Student: The surface this nanobody covers on ClpS, the ATP-dependent Clp protease adapter protein, combines an acidic loop with neighbouring helices rich in hydrophobic side chains.

The target sequence is: MHNYTNLAMEKTRTKPAKSELKKPSRFQVLLLNDDYTTMEFVIQVLQQFFDKTEESAYAIMLKVHIDGEGVCGIYSFDVAQTKISQVINFSRQNEQPLMCVIRELDLT

The starting binder is: QLQLVESGGGLVQAGGSLRLSCTASGSAPLMGWFRQGPGKEREFVAYIFLKVGVKYYADSVKGRFTISRDNAKNTLYLQMNSLKSEDTAVYYCAAAQGNSISRKVWGKGTRVTVSS

Backbone model:
């Protein structure tokens, strides 16, 4: 019994990340501007749910303020949906009307 | 209501410098500058988050313009160096209204004309 064959197959199997799925569609998660959500709350959301540094969180919040929306990250569909649910639930628990939406990327 | 009064606009030759001031009647967490050139829409120039001092600039002004604040005088500055004819515009001071992420208070504007 040749154990080295099993080891090599396991390493090879784990190394070619499961690309058998169709090319993964990537999804932007965005925060939308509104008249009532506070800037401090947006910073908290970005740090807590999107792992942003303070500096990055301020940069994204500025884009929300100036452009009407800001990209928080790019994820697979399942992760993006989870992020949206977490942010919306957290926002409503804190009486903030902050909207969080998804946008599919057309890029390769 | 927060009030913003700009000053320091004028005529300047290309390559020159000018410093704009904006005096605020109160505090705001985010203040900055926008501008509107002839026949153009109002565009972002620079912002500063006063609590942390983080600054942001439009790509067209990076390296030439510097935003700053004198907290003691409640005054926002825009130092504009290496001015180009494309910088000709009415410059507006802006502040976030309260802690809102969308609402802004605007000054009346100050005109900057850059001659060739």
């Amino acid at each position: 019994m040749h154990n080295y064959t099993n080891l090599a197959m396991e390493k090879t199997r784990t190394k070619p990340a499961k690309s058998e799925l169709k090319k993964p569609s990537r999804f932007q998660v965005l925060l939308l501007n509104d008249d009532y959500t506070t800037m401090e709350f947006v910073i908290q959301v970005l740090q807590q749910f999107f792992d942003k540094t303070e500096e990055s969180a301020y940069a994204i919040m500025l884009k929300v303020h100036i452009d009407g929306e800001g990209v928080c990250g790019i994820y697979s569909f399942d992760v993006a949906q989870t992020k949206i649910s977490q942010v919306i639930n957290f926002s409503r628990q804190n009486e903030q009307p902050l909207m969080c939406v998804i946008r599919e990327l057309d890029l390769t | 209501q927060l009030q913003l009064v700009e000053s320091g606009g004028g005529l300047v030759q290309a390559g020159g410098s000018l410093r704009l001031s904006c005096t605020a009647s109160g505090s705001a967490p985010l203040m900055g500058w926008f501008r509107q050139g002839p026949g153009k829409e109002r565009e972002f120039v620079a912002y500063i988050f006063l609590k942390v001092g983080v600054k942001y600039y439009a790509d067209s002004v990076k390296g030439r313009f510097t935003i700053s604040r004198d907290n003691a005088k409640n005054t926002l500055y825009l130092q504009m160096n290496s001015l180009k004819s494309e910088d000709t515009a009415v410059y507006y001071c802006a502040a976030a209204q309260g802690n809102s992420i969308s609402r802004k208070v605007w000054g009346k504007g100050t005109r900057v004309t850059v001659s060739s």

How should I read the results?

Tutor: Every structure and binding effect here comes from computational prediction, and none from measurement. Numbering runs sequentially along each chain, without an antibody scheme. Each design is compared with the parent sequence, meaning the best so far, and mutations are always in the binder.

Student: Binder S102 hydrogen-bonds to the target loop at N33, D34 and D35. Is this binder improved by S102→K?

Tutor: It appears not; predicted binding hardly changes. Lysine forms a salt bridge with target D35 but gives up the hydrogen bonds. Elsewhere, binder L30 and Y47 lose target H65 while other helix contacts appear, so gains and losses may cancel. The starting sequence stays the parent.

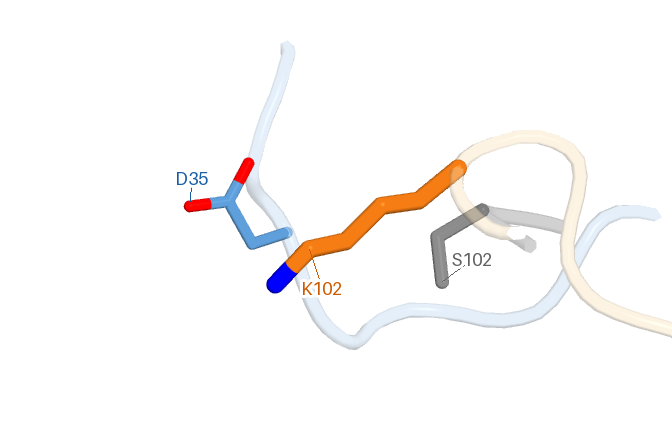
S102→K near target D35, with the old binder laid onto the new pose; close-ups show old side chains in gray, new ones in orange and target residues in blue. In every panel, a dashed line is a polar contact in that particular model; the description keeps to bonds found in a majority of the models.

Student: Binder L30 touches target M39, L62 and H65, while binder Y47 lies against L62, H65 and I66 and hydrogen-bonds to H65. What is the impact of L30→R + Y47→S on binding strength?

Tutor: Predicted strength falls sharply, and the binder can no longer be placed reliably. Putting a charge and a small polar group on a hydrophobic patch is a plausible cause, but neither mutation can be blamed alone.

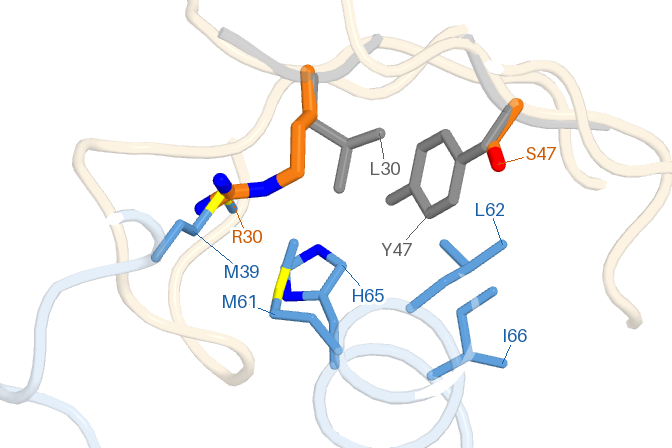
L30→R + Y47→S laid onto the earlier pose, with target M39, M61, L62, H65 and I66.

Student: Is L30→F, replacing that same leucine beside target M39, L62 and H65, favourable or unfavourable?

Tutor: Neither; it looks neutral in the model. The ring keeps target M39 and meets M61 in place of L62 and H65, apparently an even hydrophobic trade. Leucine stays.

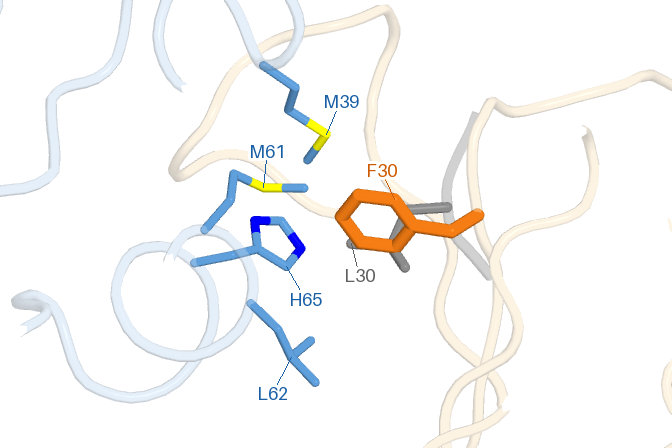
L30→F with target M39, M61, L62 and H65.

Student: Y47→R replaces the tyrosine that bonds to target H65 and covers L62 and I66. Is it an upgrade?

Tutor: No, a predicted downgrade. There is no dependable pose to read contacts from, though a flexible, charged chain probably substitutes poorly for an aromatic ring on this helix.

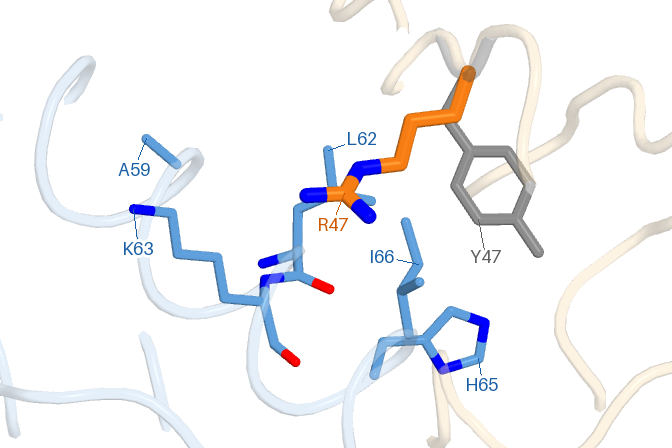
Y47→R laid onto the earlier pose, near target L62, H65 and I66.

Student: Binder I101 sits among target N33, D34, T37, M39 and V42, its backbone bonded to T37 and H65. Does I101→F disrupt association?

Tutor: No, modelled association is about the same. Phenylalanine rests against target M39, M61, L62 and H65 without those backbone bonds, and binder L30 and Y47 lose H65. The new hydrophobic contact may only offset the losses, and the mutation is not kept.

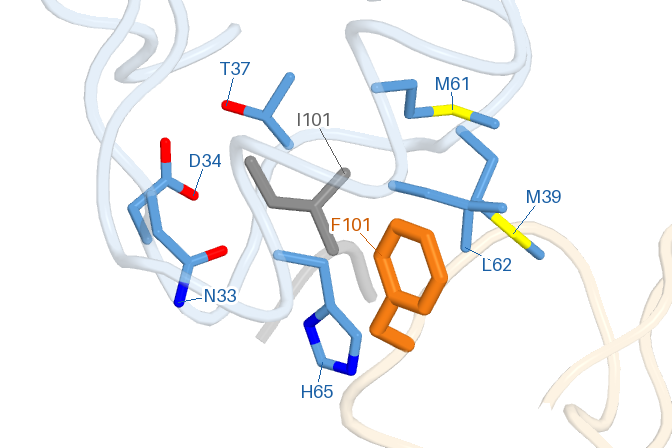
I101→F with target N33, T37, M39, M61, L62 and H65.

Student: Binder V52 touches target Y58, and binder I101 lies against the target loop. Is the binder improved by V52→L + I101→V?

Tutor: It appears not; the prediction stays level. L52 still meets target Y58, and V101 keeps the backbone bonds while touching N33, T37, V42, M61 and V64. These conservative swaps seem to preserve the existing roles, and the parent sequence stands.

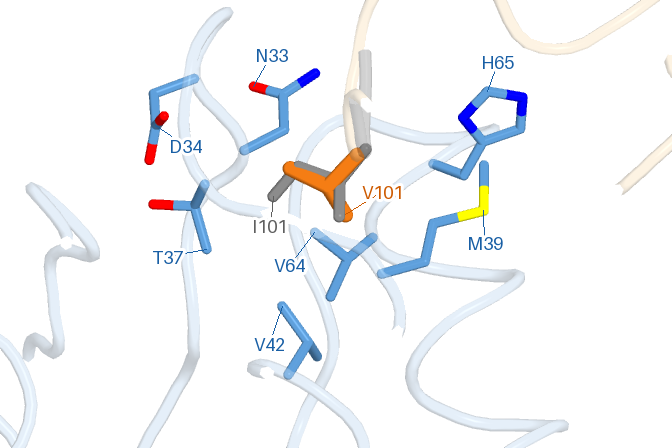
I101→V with target N33, T37, V42, V64 and H65.

Student: Returning to the serine bonded to target N33, D34 and D35, what is the impact of S102→L?

Tutor: Computed binding strength decreases, and the binder's position becomes uncertain. Leucine adds bulk beside an acidic loop and, unlike lysine, offers no compensating charge, which may explain the difference.

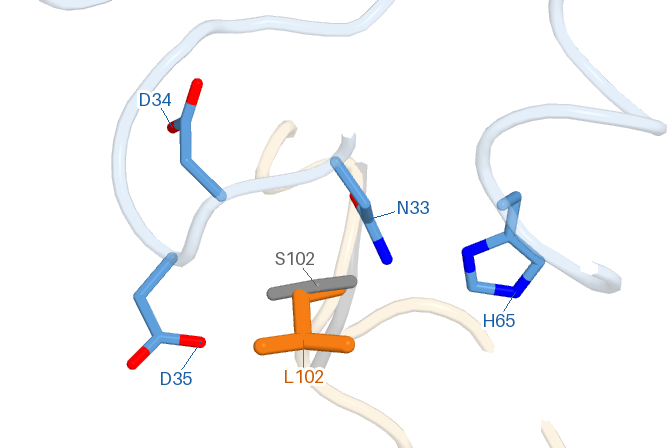
S102→L with target N33, D34, D35 and H65.

Student: S102→G removes the side chain from that same hydrogen-bond network. Is it favourable or unfavourable?

Tutor: Favourable, by a large predicted margin. The glycine backbone bonds to target N33 and the backbone of D34. Next door, binder I101 loses N33 but gains M61, V64 and H65. Glycine's small size and flexibility probably let the binder loop settle more closely. This becomes the parent sequence.

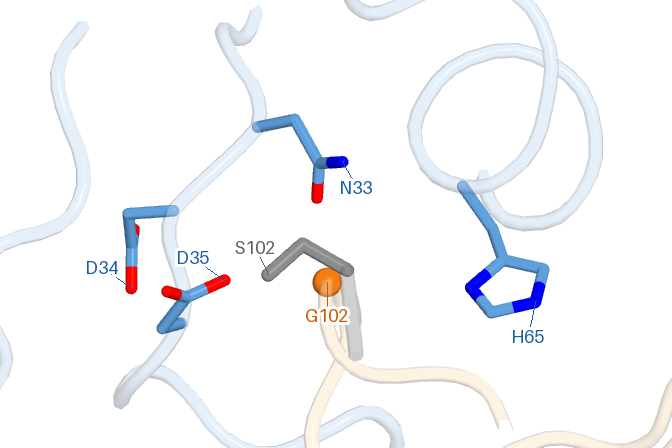
S102→G with target N33, D34, D35 and H65.

Student: Binder N99 touches target T38 and bonds backbone to backbone with M39. Binder I101 now contacts D34, T37, M39, V42, M61, V64 and H65. Is N99→H + I101→L an upgrade?

Tutor: Yes, a predicted upgrade, and both are carried forward. The backbone bonds persist, H99 adds a hydrogen bond to target E40, and L101 fits among N33, T37, V42, M61 and V64. The polar contact or the pocket fit could be responsible; this design cannot separate them.

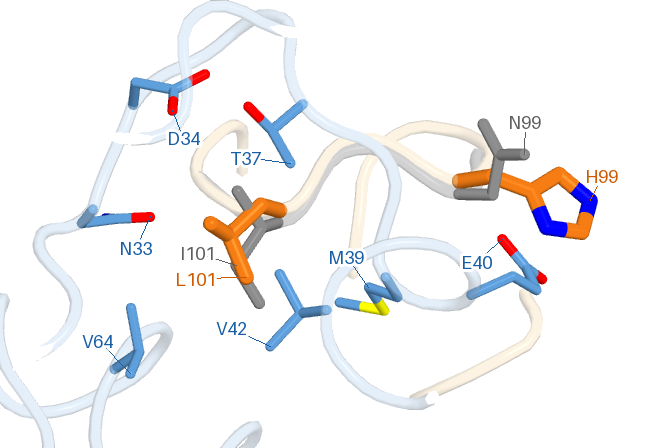
N99→H + I101→L with target N33, T37, M39, E40, V42 and V64.

Student: Binder R103 rests against target D35. Does R103→Y disrupt association?

Tutor: Yes, predicted association is severely disrupted. Tyrosine still touches D35 and even bonds to it through the backbone, so the contacts alone do not explain this. Losing a positive charge near the acidic loop may matter. Arginine stays.

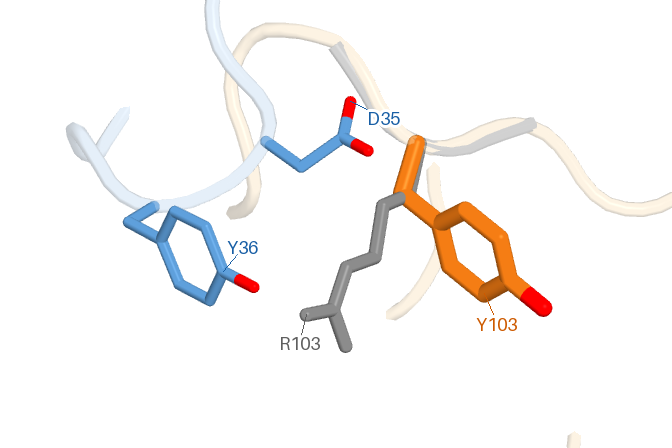
R103→Y with target D35 and Y36.

Student: Binder A28 has no consistent contact with the target. Is the binder improved by A28→S?

Tutor: It appears so in the prediction. Serine makes no lasting contact either, but neighbouring binder P29 now meets target M39. The effect may be indirect, through the shape of the binder loop. S28 joins the parent sequence.

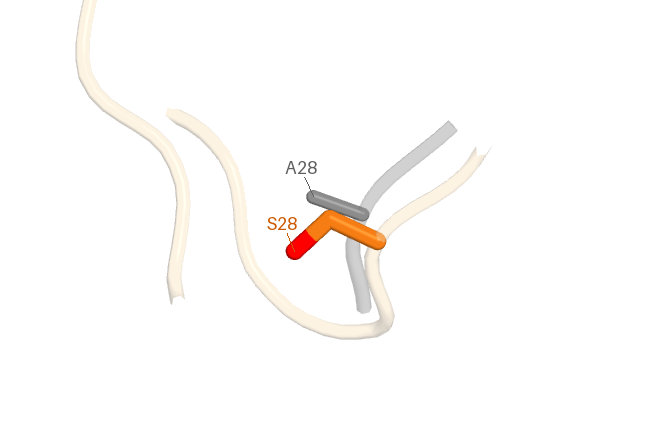
A28→S, with no target residue close enough to draw.

Student: Binder H99 bonds to target E40 and the backbone of M39. What impact does H99→D have?

Tutor: Expected binding strength decreases. Aspartate keeps the backbone bond and touches target T38, but loses E40, plausibly because like charges repel. Binder P29 also leaves M39. Histidine is retained.

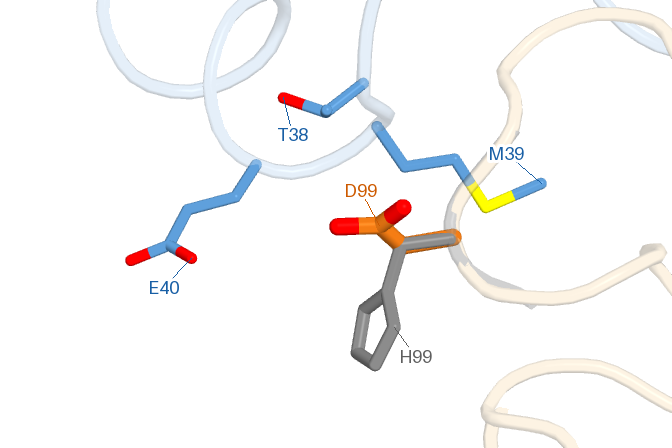
H99→D with target T38, M39 and E40.

Student: Binder L101 occupies the pocket lined by target V42, M61 and V64. Is L101→N favourable or unfavourable?

Tutor: Strongly unfavourable in the model. Asparagine keeps the backbone bonds, still touches V42 and M61, and adds a hydrogen bond to target N33, but loses V64. Burying a polar amide among hydrophobic groups probably costs more than that bond repays.

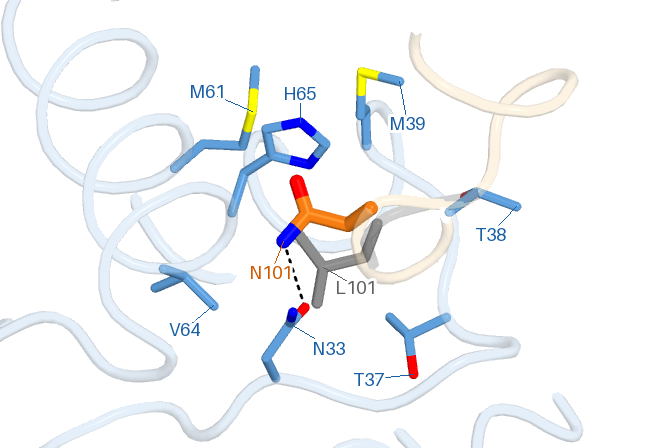
L101→N with target N33, T37, M39, M61, V64 and H65.

Student: Binder F49 lies on target Y58, M61 and L62, and binder S100 bonds to the backbone of D35. Is F49→W + S100→Y an upgrade?

Tutor: No, a steep predicted downgrade. W49 trades target L62 for M39, which binder P29 loses. Y100 touches target D35 and Y36 without serine's hydrogen bond. The larger rings may unsettle the fit, though their separate effects are unknown.

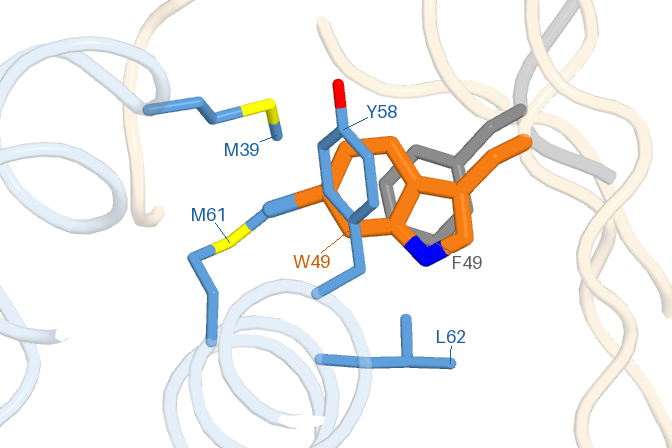
F49→W with target M39, Y58, M61 and L62.

Student: L101→I restores the original residue where leucine touches target N33, T37, V42, M61 and V64. Does it disrupt association?

Tutor: Yes, computed association weakens. Isoleucine gains target D34, M39 and H65 but loses N33, and binder P29 loses M39. Touching more residues need not mean fitting better: leucine's branching seems to suit this pocket. That suggests it contributed to the earlier paired gain.

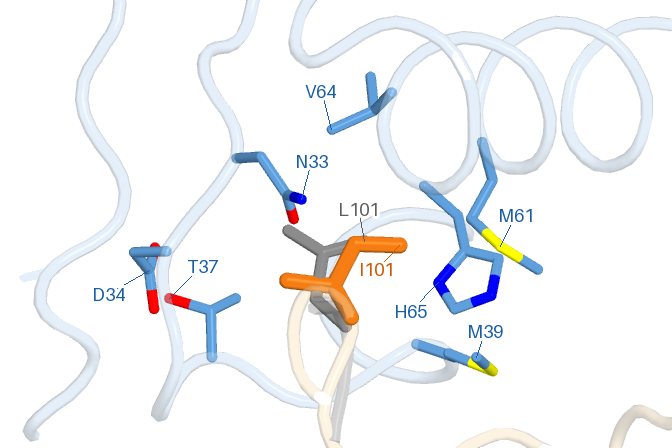
L101→I with target N33, D34, T37, M39, M61, V64 and H65.

Student: Binder K104 lies along target H65 and hydrogen-bonds to its backbone. Is the binder improved by K104→S?

Tutor: It appears not; predicted binding worsens greatly. Serine only grazes H65, and is probably too short to supply either lysine's packing or its hydrogen bond.

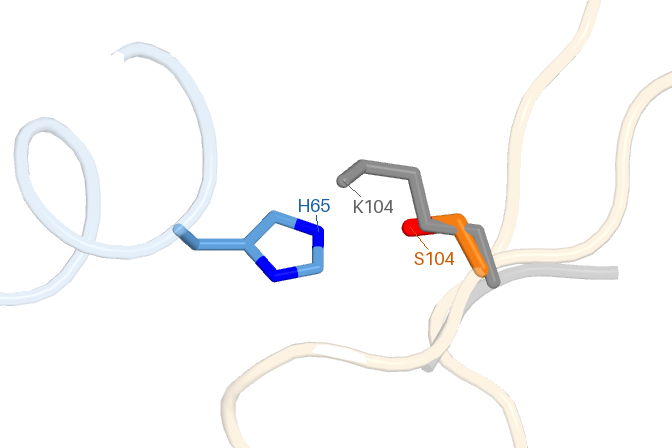
K104→S with target H65.

Student: With binder F49 on target Y58, M61 and L62, and binder L101 in its pocket, what is the impact of F49→L + L101→V?

Tutor: Modelled binding strength decreases. L49 retains only target Y58, and binder Y47 loses L62. V101 keeps the backbone bonds and exchanges target N33 for M39. Thinner coverage of the helix is a plausible cause, but either mutation could contribute.

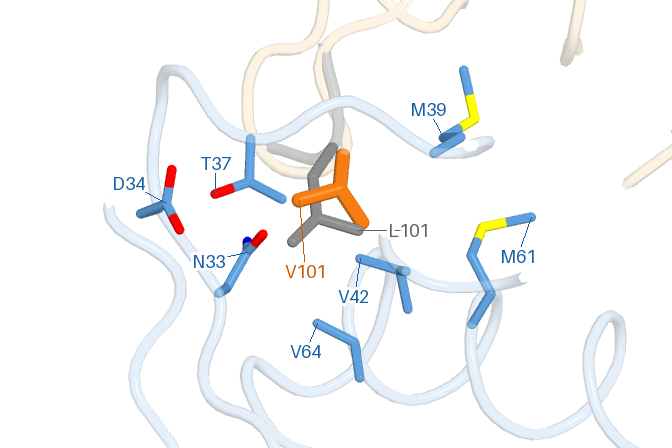
L101→V with target N33, T37, M39, V42, M61 and V64.

Student: Binder Y47 still contacts target L62 and I66 and bonds to H65. Is Y47→P favourable or unfavourable?

Tutor: Very unfavourable, according to the prediction. Proline keeps L62 and I66 but loses H65 entirely, and binder A96 loses target M39. The missing ring and hydroxyl probably matter, and proline may also strain the backbone.

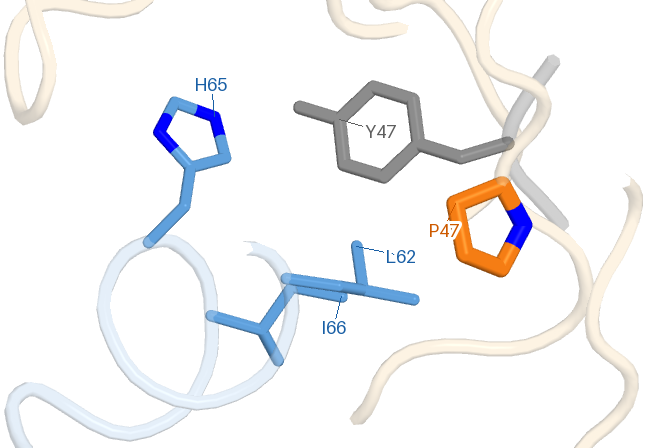
Y47→P with target L62, H65 and I66.

Student: Binder L30 still meets target M39, L62 and H65. Does L30→Y disrupt association?

Tutor: Yes, association is predicted to suffer badly. Tyrosine touches target M39, M61 and L62, while binder F49 loses M61 and L62 and binder P29 loses M39, suggesting that it crowds its neighbours. Phenylalanine is neutral in the starting sequence, so the hydroxyl or the changed parent could make the difference.

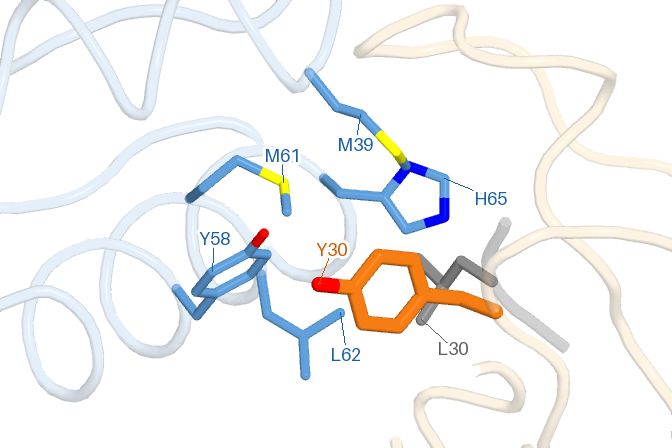
L30→Y with target M39, Y58, M61, L62 and H65.

Student: Which design comes out best overall?

Tutor: The one carrying A28→S + N99→H + I101→L + S102→G. It is predicted to bind far better than the start, and its interface is modelled with confidence.

Its sequence is: QLQLVESGGGLVQAGGSLRLSCTASGSSPLMGWFRQGPGKEREFVAYIFLKVGVKYYADSVKGRFTISRDNAKNTLYLQMNSLKSEDTAVYYCAAAQGHSLGRKVWGKGTRVTVSS

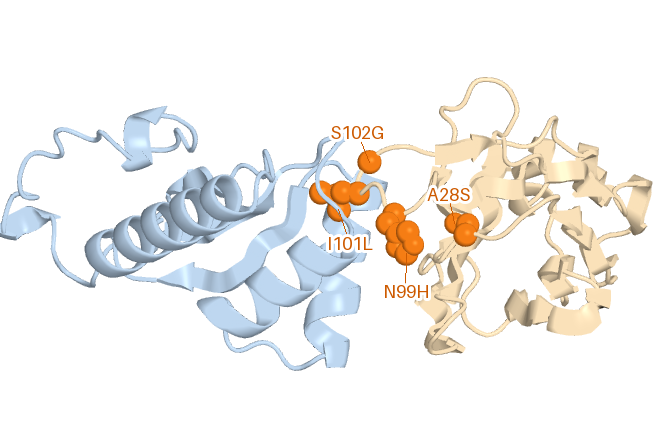
The whole final complex, with the target pale blue, the binder pale orange and side chains that differ from the start as orange spheres.

Student: What does this target want from a binder?

Tutor: The predictions favour a binder loop whose backbone hydrogen-bonds to target N33, D34, T37, M39 and H65. Glycine suits binder position 102, and position 101 wants a hydrophobic side chain, preferably leucine, against target V42, M61 and V64.

Around that pocket, they favour polar or positive binder residues: H99 by target E40, R103 by D35, and K104 reaching the backbone of H65. On the target helix from Y58 to I66, they favour keeping binder L30 and the aromatic Y47 and F49, although F49 is only changed in pairs. Binder F44 and Y56 also touch this helix but are untested, and serine at 28 seems to help indirectly.

The predictions argue against a polar amide at binder position 101, an acid at 99, leucine at 102, tyrosine at 30 or 103, a short side chain at 104, and arginine or proline at 47. Extra bulk or an extra hydrogen bond is no guarantee of a predicted gain, so judge each by its chemistry and by what its neighbours lose.